# Mutating a minibinder against endoribonuclease YbeY

The target was endoribonuclease YbeY from Gammaproteobacteria.

Target sequence: MTTPPVVIDRQRACEQRCPSRHSLESWMARTLAELADGPEGGEVTIRYVEAEESRRLNAQFRGKDRPTNVLSFPASEDPAQIEVLPGSSQPYLGDLVICPVVVEREVAEQGKSRRAHHAHMVVHGILHLLGYDHLTPSEAEQMESIEIRALESLGYPNPYA

Starting binder sequence: GKEVLLTVEIDANDGSKMIIKGAKIDKKILKKLRKLLKELIEEKPITAEELKAEVEDFLIFYGLKKDENYKLKVEEKGGIFYLVFEKEEAQ

Predicted complex (target, then binder):
Amino acid sequence: MTTPPVVIDRQRACEQRCPSRHSLESWMARTLAELADGPEGGEVTIRYVEAEESRRLNAQFRGKDRPTNVLSFPASEDPAQIEVLPGSSQPYLGDLVICPVVVEREVAEQGKSRRAHHAHMVVHGILHLLGYDHLTPSEAEQMESIEIRALESLGYPNPYA
Amino acid sequence: GKEVLLTVEIDANDGSKMIIKGAKIDKKILKKLRKLLKELIEEKPITAEELKAEVEDFLIFYGLKKDENYKLKVEEKGGIFYLVFEKEEAQ
Repeated sequence: MTTPPVVIDRQRACEQRCPSRHSLESWMARTLAELADGPEGGEVTIRYVEAEESRRLNAQFRGKDRPTNVLSFPASEDPAQIEVLPGSSQPYLGDLVICPVVVEREVAEQGKSRRAHHAHMVVHGILHLLGYDHLTPSEAEQMESIEIRALESLGYPNPYA
Repeated sequence: GKEVLLTVEIDANDGSKMIIKGAKIDKKILKKLRKLLKELIEEKPITAEELKAEVEDFLIFYGLKKDENYKLKVEEKGGIFYLVFEKEEAQ
């Protein structure tokens, strides 16, 4: 099996157990593998935070005074200009900030598998770091199709079914 | 019949104390599993259910758990986690 090389700087800034480094690397690698013209690999920081830090960041950068499931901070406003950092063999894609309290609330509300929903948040966030969006129906269809393929390759059901 | 593909015994409080047996599994994969298990144990106390979920994801990722005929069983007894991964043979 050939998988894109990935590097995760995993930061647990919350009390809950969070997905392991291995799980995060697996989810990112399968996401990259589903991209036709995506990067060959990448480095991402994934920070798991408590609701208050999520709320503060969401208010500061999105103007919404509430915690949210995933915030994405791309390393560059132009994905084509992503650089390989000194001492690294992979381009730095950016940061994800994930709030497990919100993700777990969504698991309960939507009746989803806990593991599948956590995987979806990471896949979704990685695609945002790469410039994918869902502001139009065409963009949403493209992004969701990649998410579905990545999640299904990991053994998780279609999250939009 | 059942074919046992992997067994693990790991101390619930000391991630450096483990025994992994999987004769038909690539040694590089077993090395990655050892690293995963050590990190899980050392980060914070883990339940058998949480450990099972992480190891199942690992087994799926490396193509070891291919369908519903493959089962992972995890239990904790006496401060040791016992993991058994097996394939149910068709009868």

All structures here were predicted by computer, and all outcomes were calculated from their interfaces rather than measured.

## Design 1: K44F and F61Q

With K44F in a binder loop and F61Q in helix 2, predicted binding was weaker than for the starting design, which remained the reference. Lys44 had hydrogen-bonded to the target's Glu15 backbone and Arg17, while Phe61 had rested against target His22, Ser26 and Arg30. The variant could not be placed reliably, and neither mutation could be blamed alone.

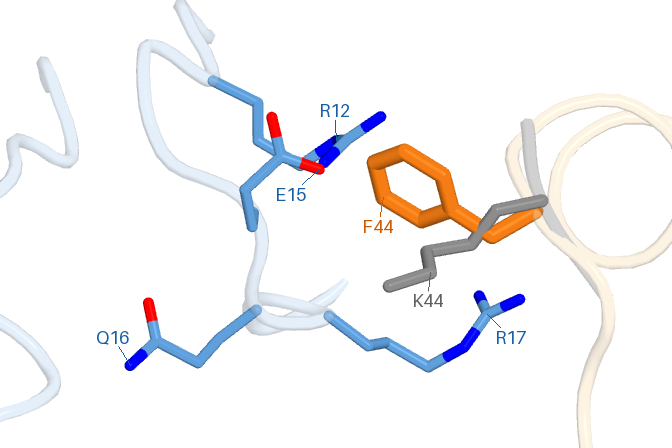
K44F overlaid on the reference pose, with the old side chain gray, the new one orange, and target Arg12, Glu15, Gln16 and Arg17 blue. Only one of the repeated predictions is pictured each time, with dashes for its possible hydrogen bonds; the discussion ignores those that don't recur across predictions.

## Design 2: E54S

E54S, in helix 2, sent computed binding sharply down. Glu54 had formed a salt bridge with target Arg115 and hydrogen bonds to target Ser20 and Ser23. No dependable pose emerged, but a short, neutral serine probably could not span that network.

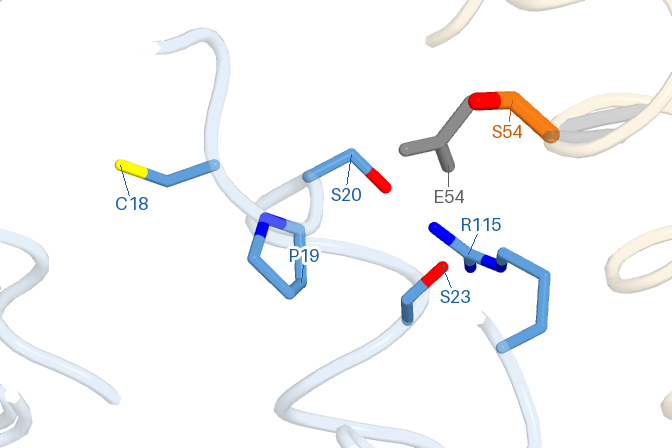
E54S overlaid on the reference pose, near target Ser20, Ser23 and Arg115.

## Design 3: D57N

D57N, also in helix 2, was predicted to strengthen binding greatly, and this design became the reference. Asp57 had paired with target Arg115 and hydrogen-bonded to target Tyr156. Asn57 gave up the salt bridge, kept the Tyr156 bond and added hydrogen bonds to target Ser26 and Trp27, while binder Leu36 came into contact with target His22. An amide can donate hydrogen bonds as well as accept them, which seemed to suit this site better than a charge.

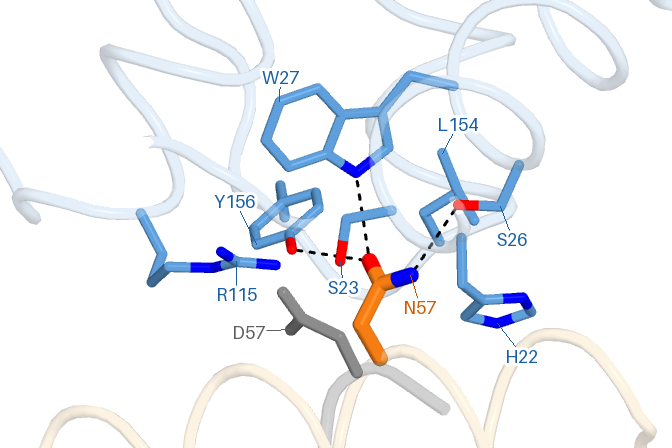
D57N among target Ser26, Trp27, Arg115 and Tyr156.

## Design 4: F61D

The F61D design ranked far lower than the new reference. Phe61 had covered target Thr3, His22, Ser26, Ala29 and Arg30, with its backbone hydrogen-bonded to Arg30. The variant's placement was uncertain, but a small carboxylate, costly to bury, was presumably a poor substitute for that broad ring.

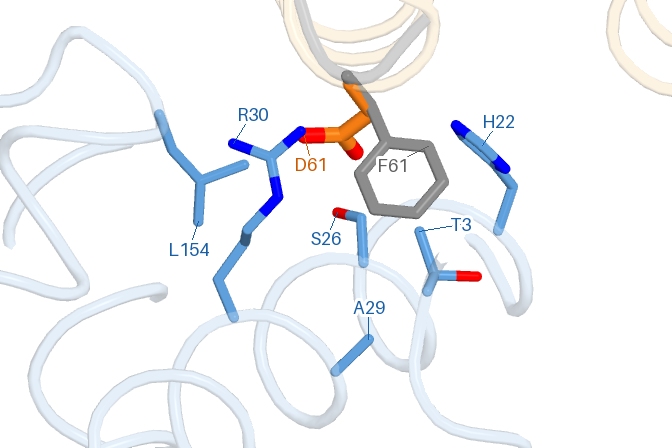
F61D overlaid on the reference pose, near target Thr3, His22, Ser26, Ala29 and Arg30.

## Design 5: F58V

Predicted binding was much weaker with F58V, in helix 2. Phe58 had leaned on target His22, and without it the model found no convincing arrangement. Valine may have been too short to reach the histidine, and its branched shape is also less comfortable in a helix.

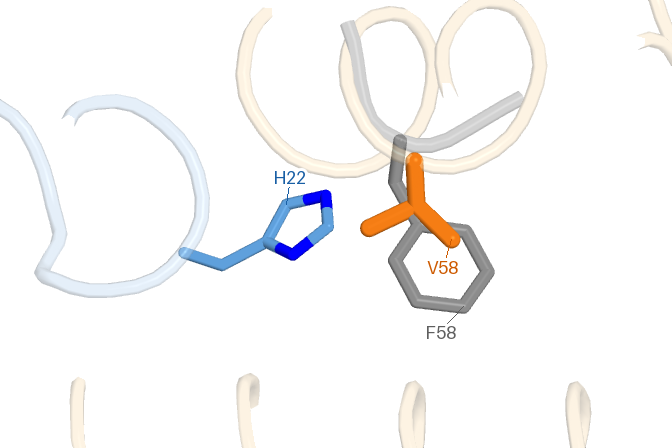
F58V overlaid on the reference pose, beside target His22.

## Design 6: A53D and F58L

Together, the helix 2 mutations A53D and F58L were far inferior by the score. Asp53 touched target Arg115 as alanine had, without gaining a salt bridge, and Leu58 still met target His22. However, binder Leu36 lost His22, and binder Asn57 lost its hydrogen bond to target Trp27. The pair apparently disturbed the surrounding fit, though their shares could not be separated.

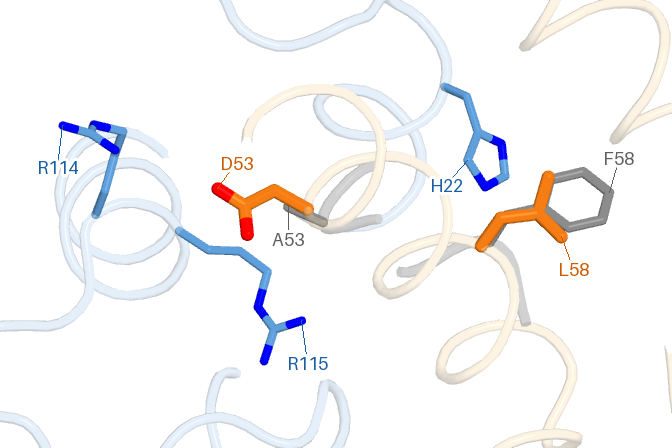
A53D and F58L with target His22, Arg114 and Arg115.

## Design 7: E54F and F61V

Computed binding fell steeply with E54F and F61V, and no trustworthy pose remained. The first removed the carboxylate that had engaged target Ser20, Ser23 and Arg115, and the second removed the ring lying along the target helix from His22 to Arg30. Either loss might have been enough.

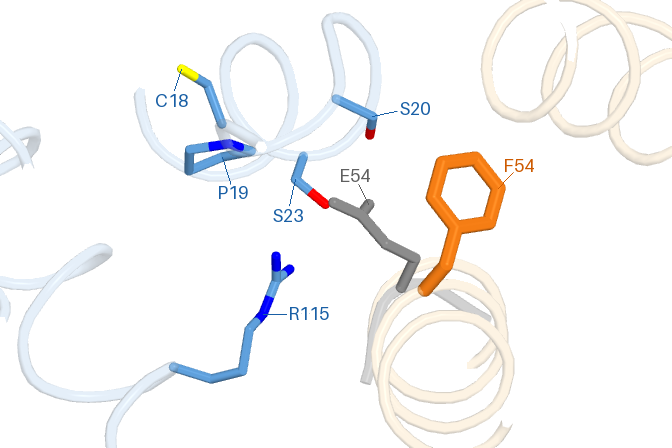
E54F overlaid on the reference pose, near target Ser20, Ser23 and Arg115.

## Design 8: I46Q

I46Q, in the loop between the binder's helices, was predicted to weaken binding severely. Ile46 had nestled against target Arg17, whereas glutamine's contacts could not be established. Arginine offers a hydrocarbon stem as well as a charge, and a polar replacement may have supported that stem, or the loop itself, less well.

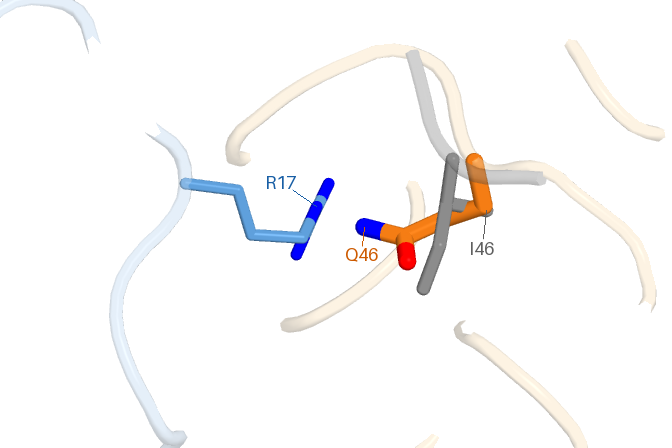
I46Q overlaid on the reference pose, beside target Arg17.

## Design 9: F61L

F61L ranked far below the reference and gave no reliable complex. Leucine kept the position hydrophobic, so greasiness alone seemed insufficient. The target patch around His22, Ser26 and Arg30 probably preferred the size and flat face of a ring.

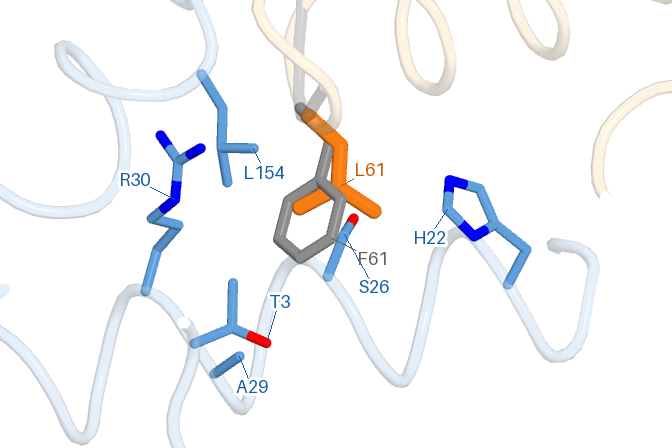
F61L overlaid on the reference pose, near target His22, Ser26, Ala29 and Arg30.

## Design 10: K44Y and F61H

Combining K44Y with F61H left predicted binding much weaker. Tyrosine brought bulk to where Lys44 had met target Glu15 and Arg17, and histidine offered a smaller, more polar ring for the surface Phe61 had covered. With an uncertain pose and both positions changed, the cause stayed open.

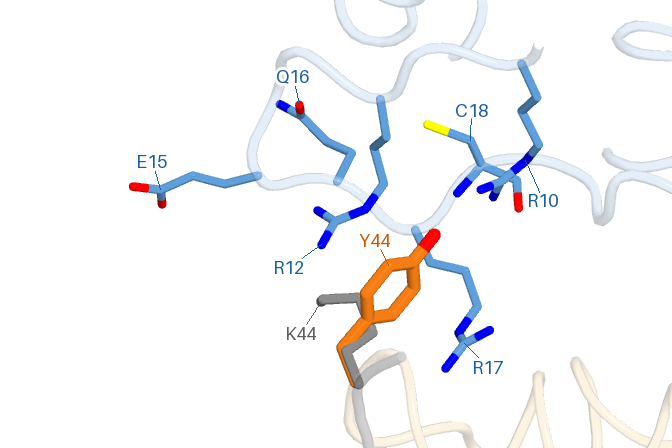
K44Y overlaid on the reference pose, near target Arg12, Glu15 and Arg17.

## Design 11: E50D and N57D

E50D and the reversal N57D, both in helix 2, drove computed binding far down. The shorter Asp50 still touched target Arg17 but lost the salt bridge to it. Asp57 regained target Arg115 at the expense of target Ser26 and Trp27. Nearby, binder Lys44 let go of target Glu15 and Arg17, while the backbone of binder Glu43 picked up Arg17. Given design 3, losing Asn57 likely explained at least part of the drop.

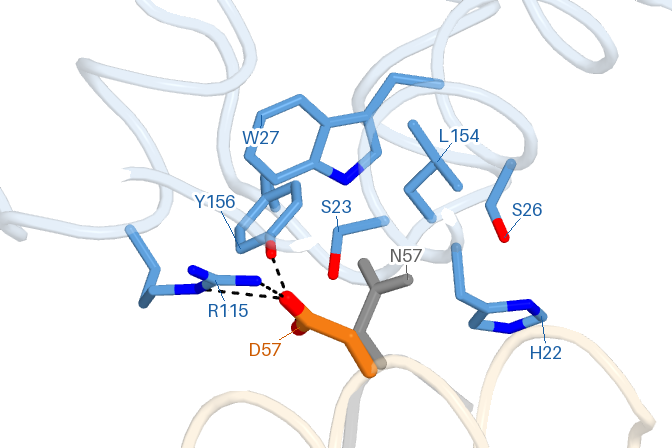
N57D among target Ser26, Trp27, Arg115 and Tyr156.

## Design 12: Y62E

Y62E, in helix 2, was markedly inferior by the score. Tyr62 had joined binder Leu36, Phe58 and Phe61 around target His22. The variant could not be positioned with confidence, but a charged glutamate plausibly disrupted this largely aromatic enclosure.

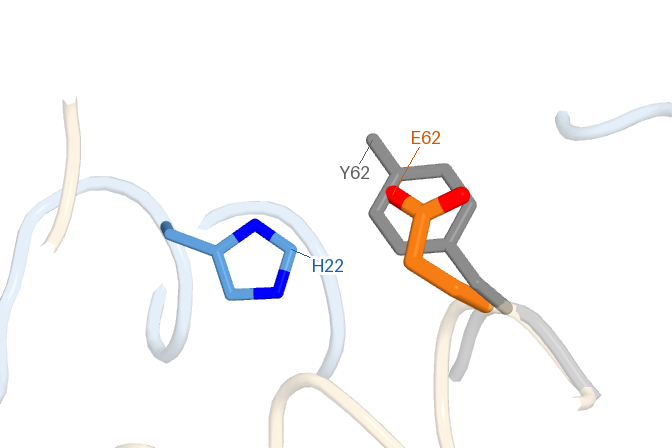
Y62E overlaid on the reference pose, beside target His22.

## Design 13: F61Y and F81Y

Predicted binding was essentially unchanged by F61Y and F81Y, and neither was carried forward. Tyr61 retained the contacts of phenylalanine and also reached target Leu154. Binder position 81, in strand 4, had no lasting contact with the target before or after. The result suggested that a six-membered aromatic ring was what mattered at position 61, with a hydroxyl tolerated.

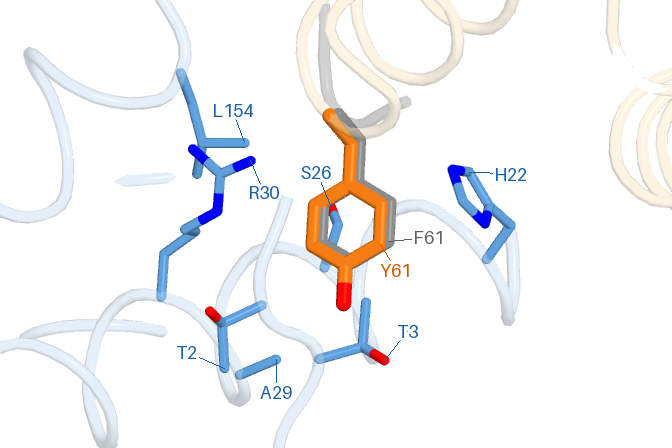
F61Y with target Thr3, His22, Ser26, Ala29, Arg30 and Leu154.

## Design 14: K32E and K44G

With K32E in helix 1 and K44G in the loop, computed binding went up substantially, and both mutations joined Asn57 in the reference. Binder position 32 made no persistent target contact with either side chain. Gly44 lost the lysine's bond to target Glu15 and its packing against target Arg17, but kept the backbone hydrogen bond to Arg17. Binder Glu43 gained a backbone bond to target Arg12 and replaced binder Glu50 as the salt-bridge partner of Arg17.

Glycine's flexibility may have let the loop settle, and the reduced positive charge may have suited this arginine-rich surface. Neither mutation was tested alone, so the credit belonged to the pair.

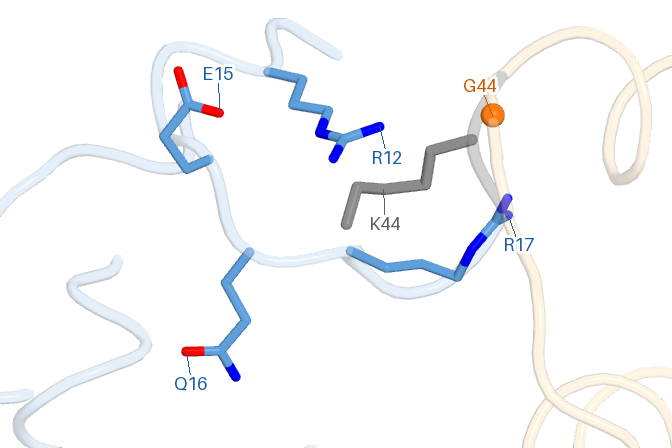
K44G with target Arg12, Glu15, Gln16 and Arg17.

## Design 15: E54Q

Against this reference, E54Q ranked far lower and yielded no credible pose. Glutamine was about the same size as Glu54 and could in principle still hydrogen-bond to target Ser20 and Ser23, but it could not form the salt bridge with target Arg115. The negative charge itself therefore appeared important, unlike at binder position 57.

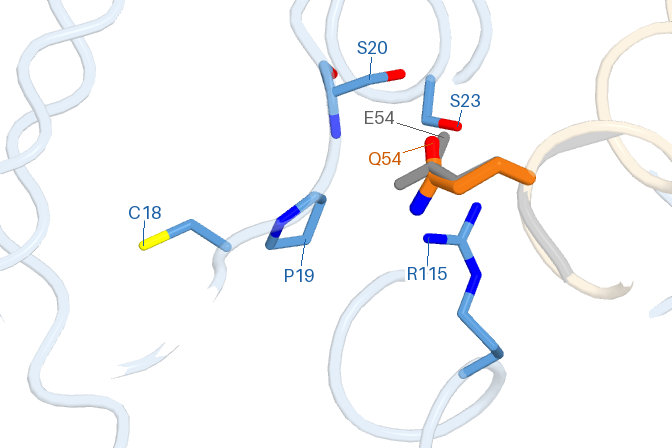
E54Q overlaid on the reference pose, near target Ser20, Ser23 and Arg115.

## Design 16: L40F and E50D

L40F in helix 1, paired with E50D, was predicted to weaken binding greatly. Phe40 kept the backbone bond to target Arg17 and added packing against it and target Ser20. Asp50 formed a salt bridge with Arg17, which Glu50 had only grazed, and binder Glu49 paired with target Arg114. In exchange, Arg17 lost its salt bridge to binder Glu43 and its contact with binder Ile46, and binder Tyr62 left target His22. The displaced contacts were apparently worth more than the new ones.

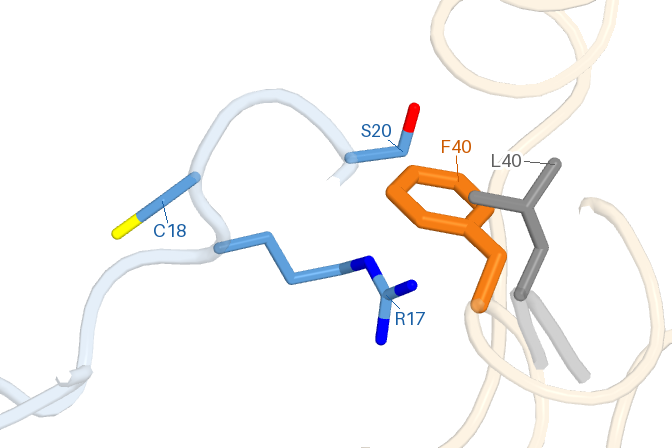
L40F with target Arg17, Cys18 and Ser20.

## Design 17: E54H

E54H brought computed binding down heavily and left the binder's placement unresolved. Histidine, bulkier and mostly neutral, presumably could not reproduce the carboxylate's hold on target Ser20, Ser23 and Arg115.

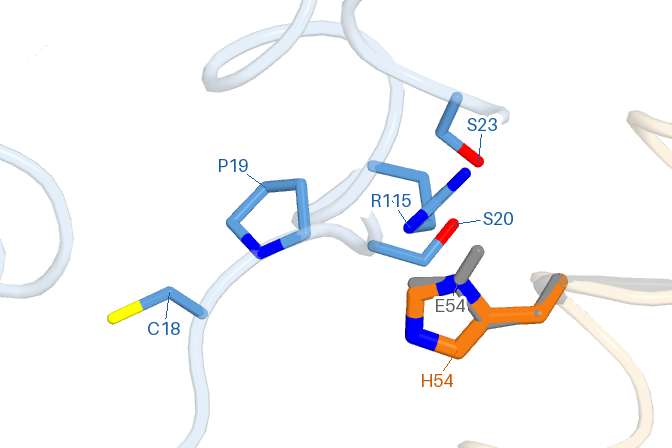
E54H overlaid on the reference pose, near target Ser20, Ser23 and Arg115.

## The final design and what the predictions favored

Design 14, carrying K32E, K44G and D57N, was the best overall. It ranked far higher than the start, and its interface was predicted with confidence.

Final binder sequence: GKEVLLTVEIDANDGSKMIIKGAKIDKKILKELRKLLKELIEEGPITAEELKAEVENFLIFYGLKKDENYKLKVEEKGGIFYLVFEKEEAQ

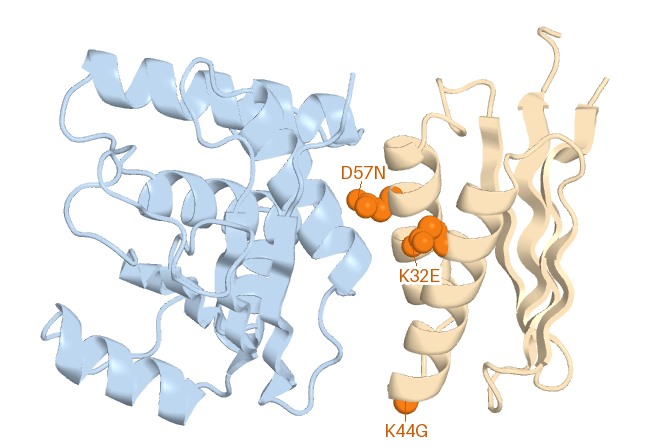
The final complex, with the target pale blue, the binder pale orange, and the side chains changed by K32E, K44G and D57N as orange spheres.

Along binder helix 2, the predictions favored a negatively charged glutamate at 54, facing target Ser20, Ser23 and Arg115, and a neutral asparagine at 57, facing target Ser26, Trp27 and Tyr156. They also favored aromatic rings at binder positions 58, 61 and 62 around target His22, with either phenylalanine or tyrosine at 61.

Near the target's Arg10, Arg12 and Arg17, the preferred binder offered an acidic Glu43, a hydrophobic Ile46, and backbone hydrogen bonds from Leu40, Gly44 and Pro45 to Arg17. Glycine at 44 with glutamate at 32 was favored over the original lysines, whereas aromatic residues at 44 appeared only in lower-ranked designs that also changed position 61.

The predictions argued against removing the charge at binder position 54, restoring it at 57, putting a polar side chain like glutamine at 46, or trading the aromatic rings for smaller or acidic groups. Added contacts were no assurance of stronger predicted binding when existing ones around target Arg17 and His22 were lost.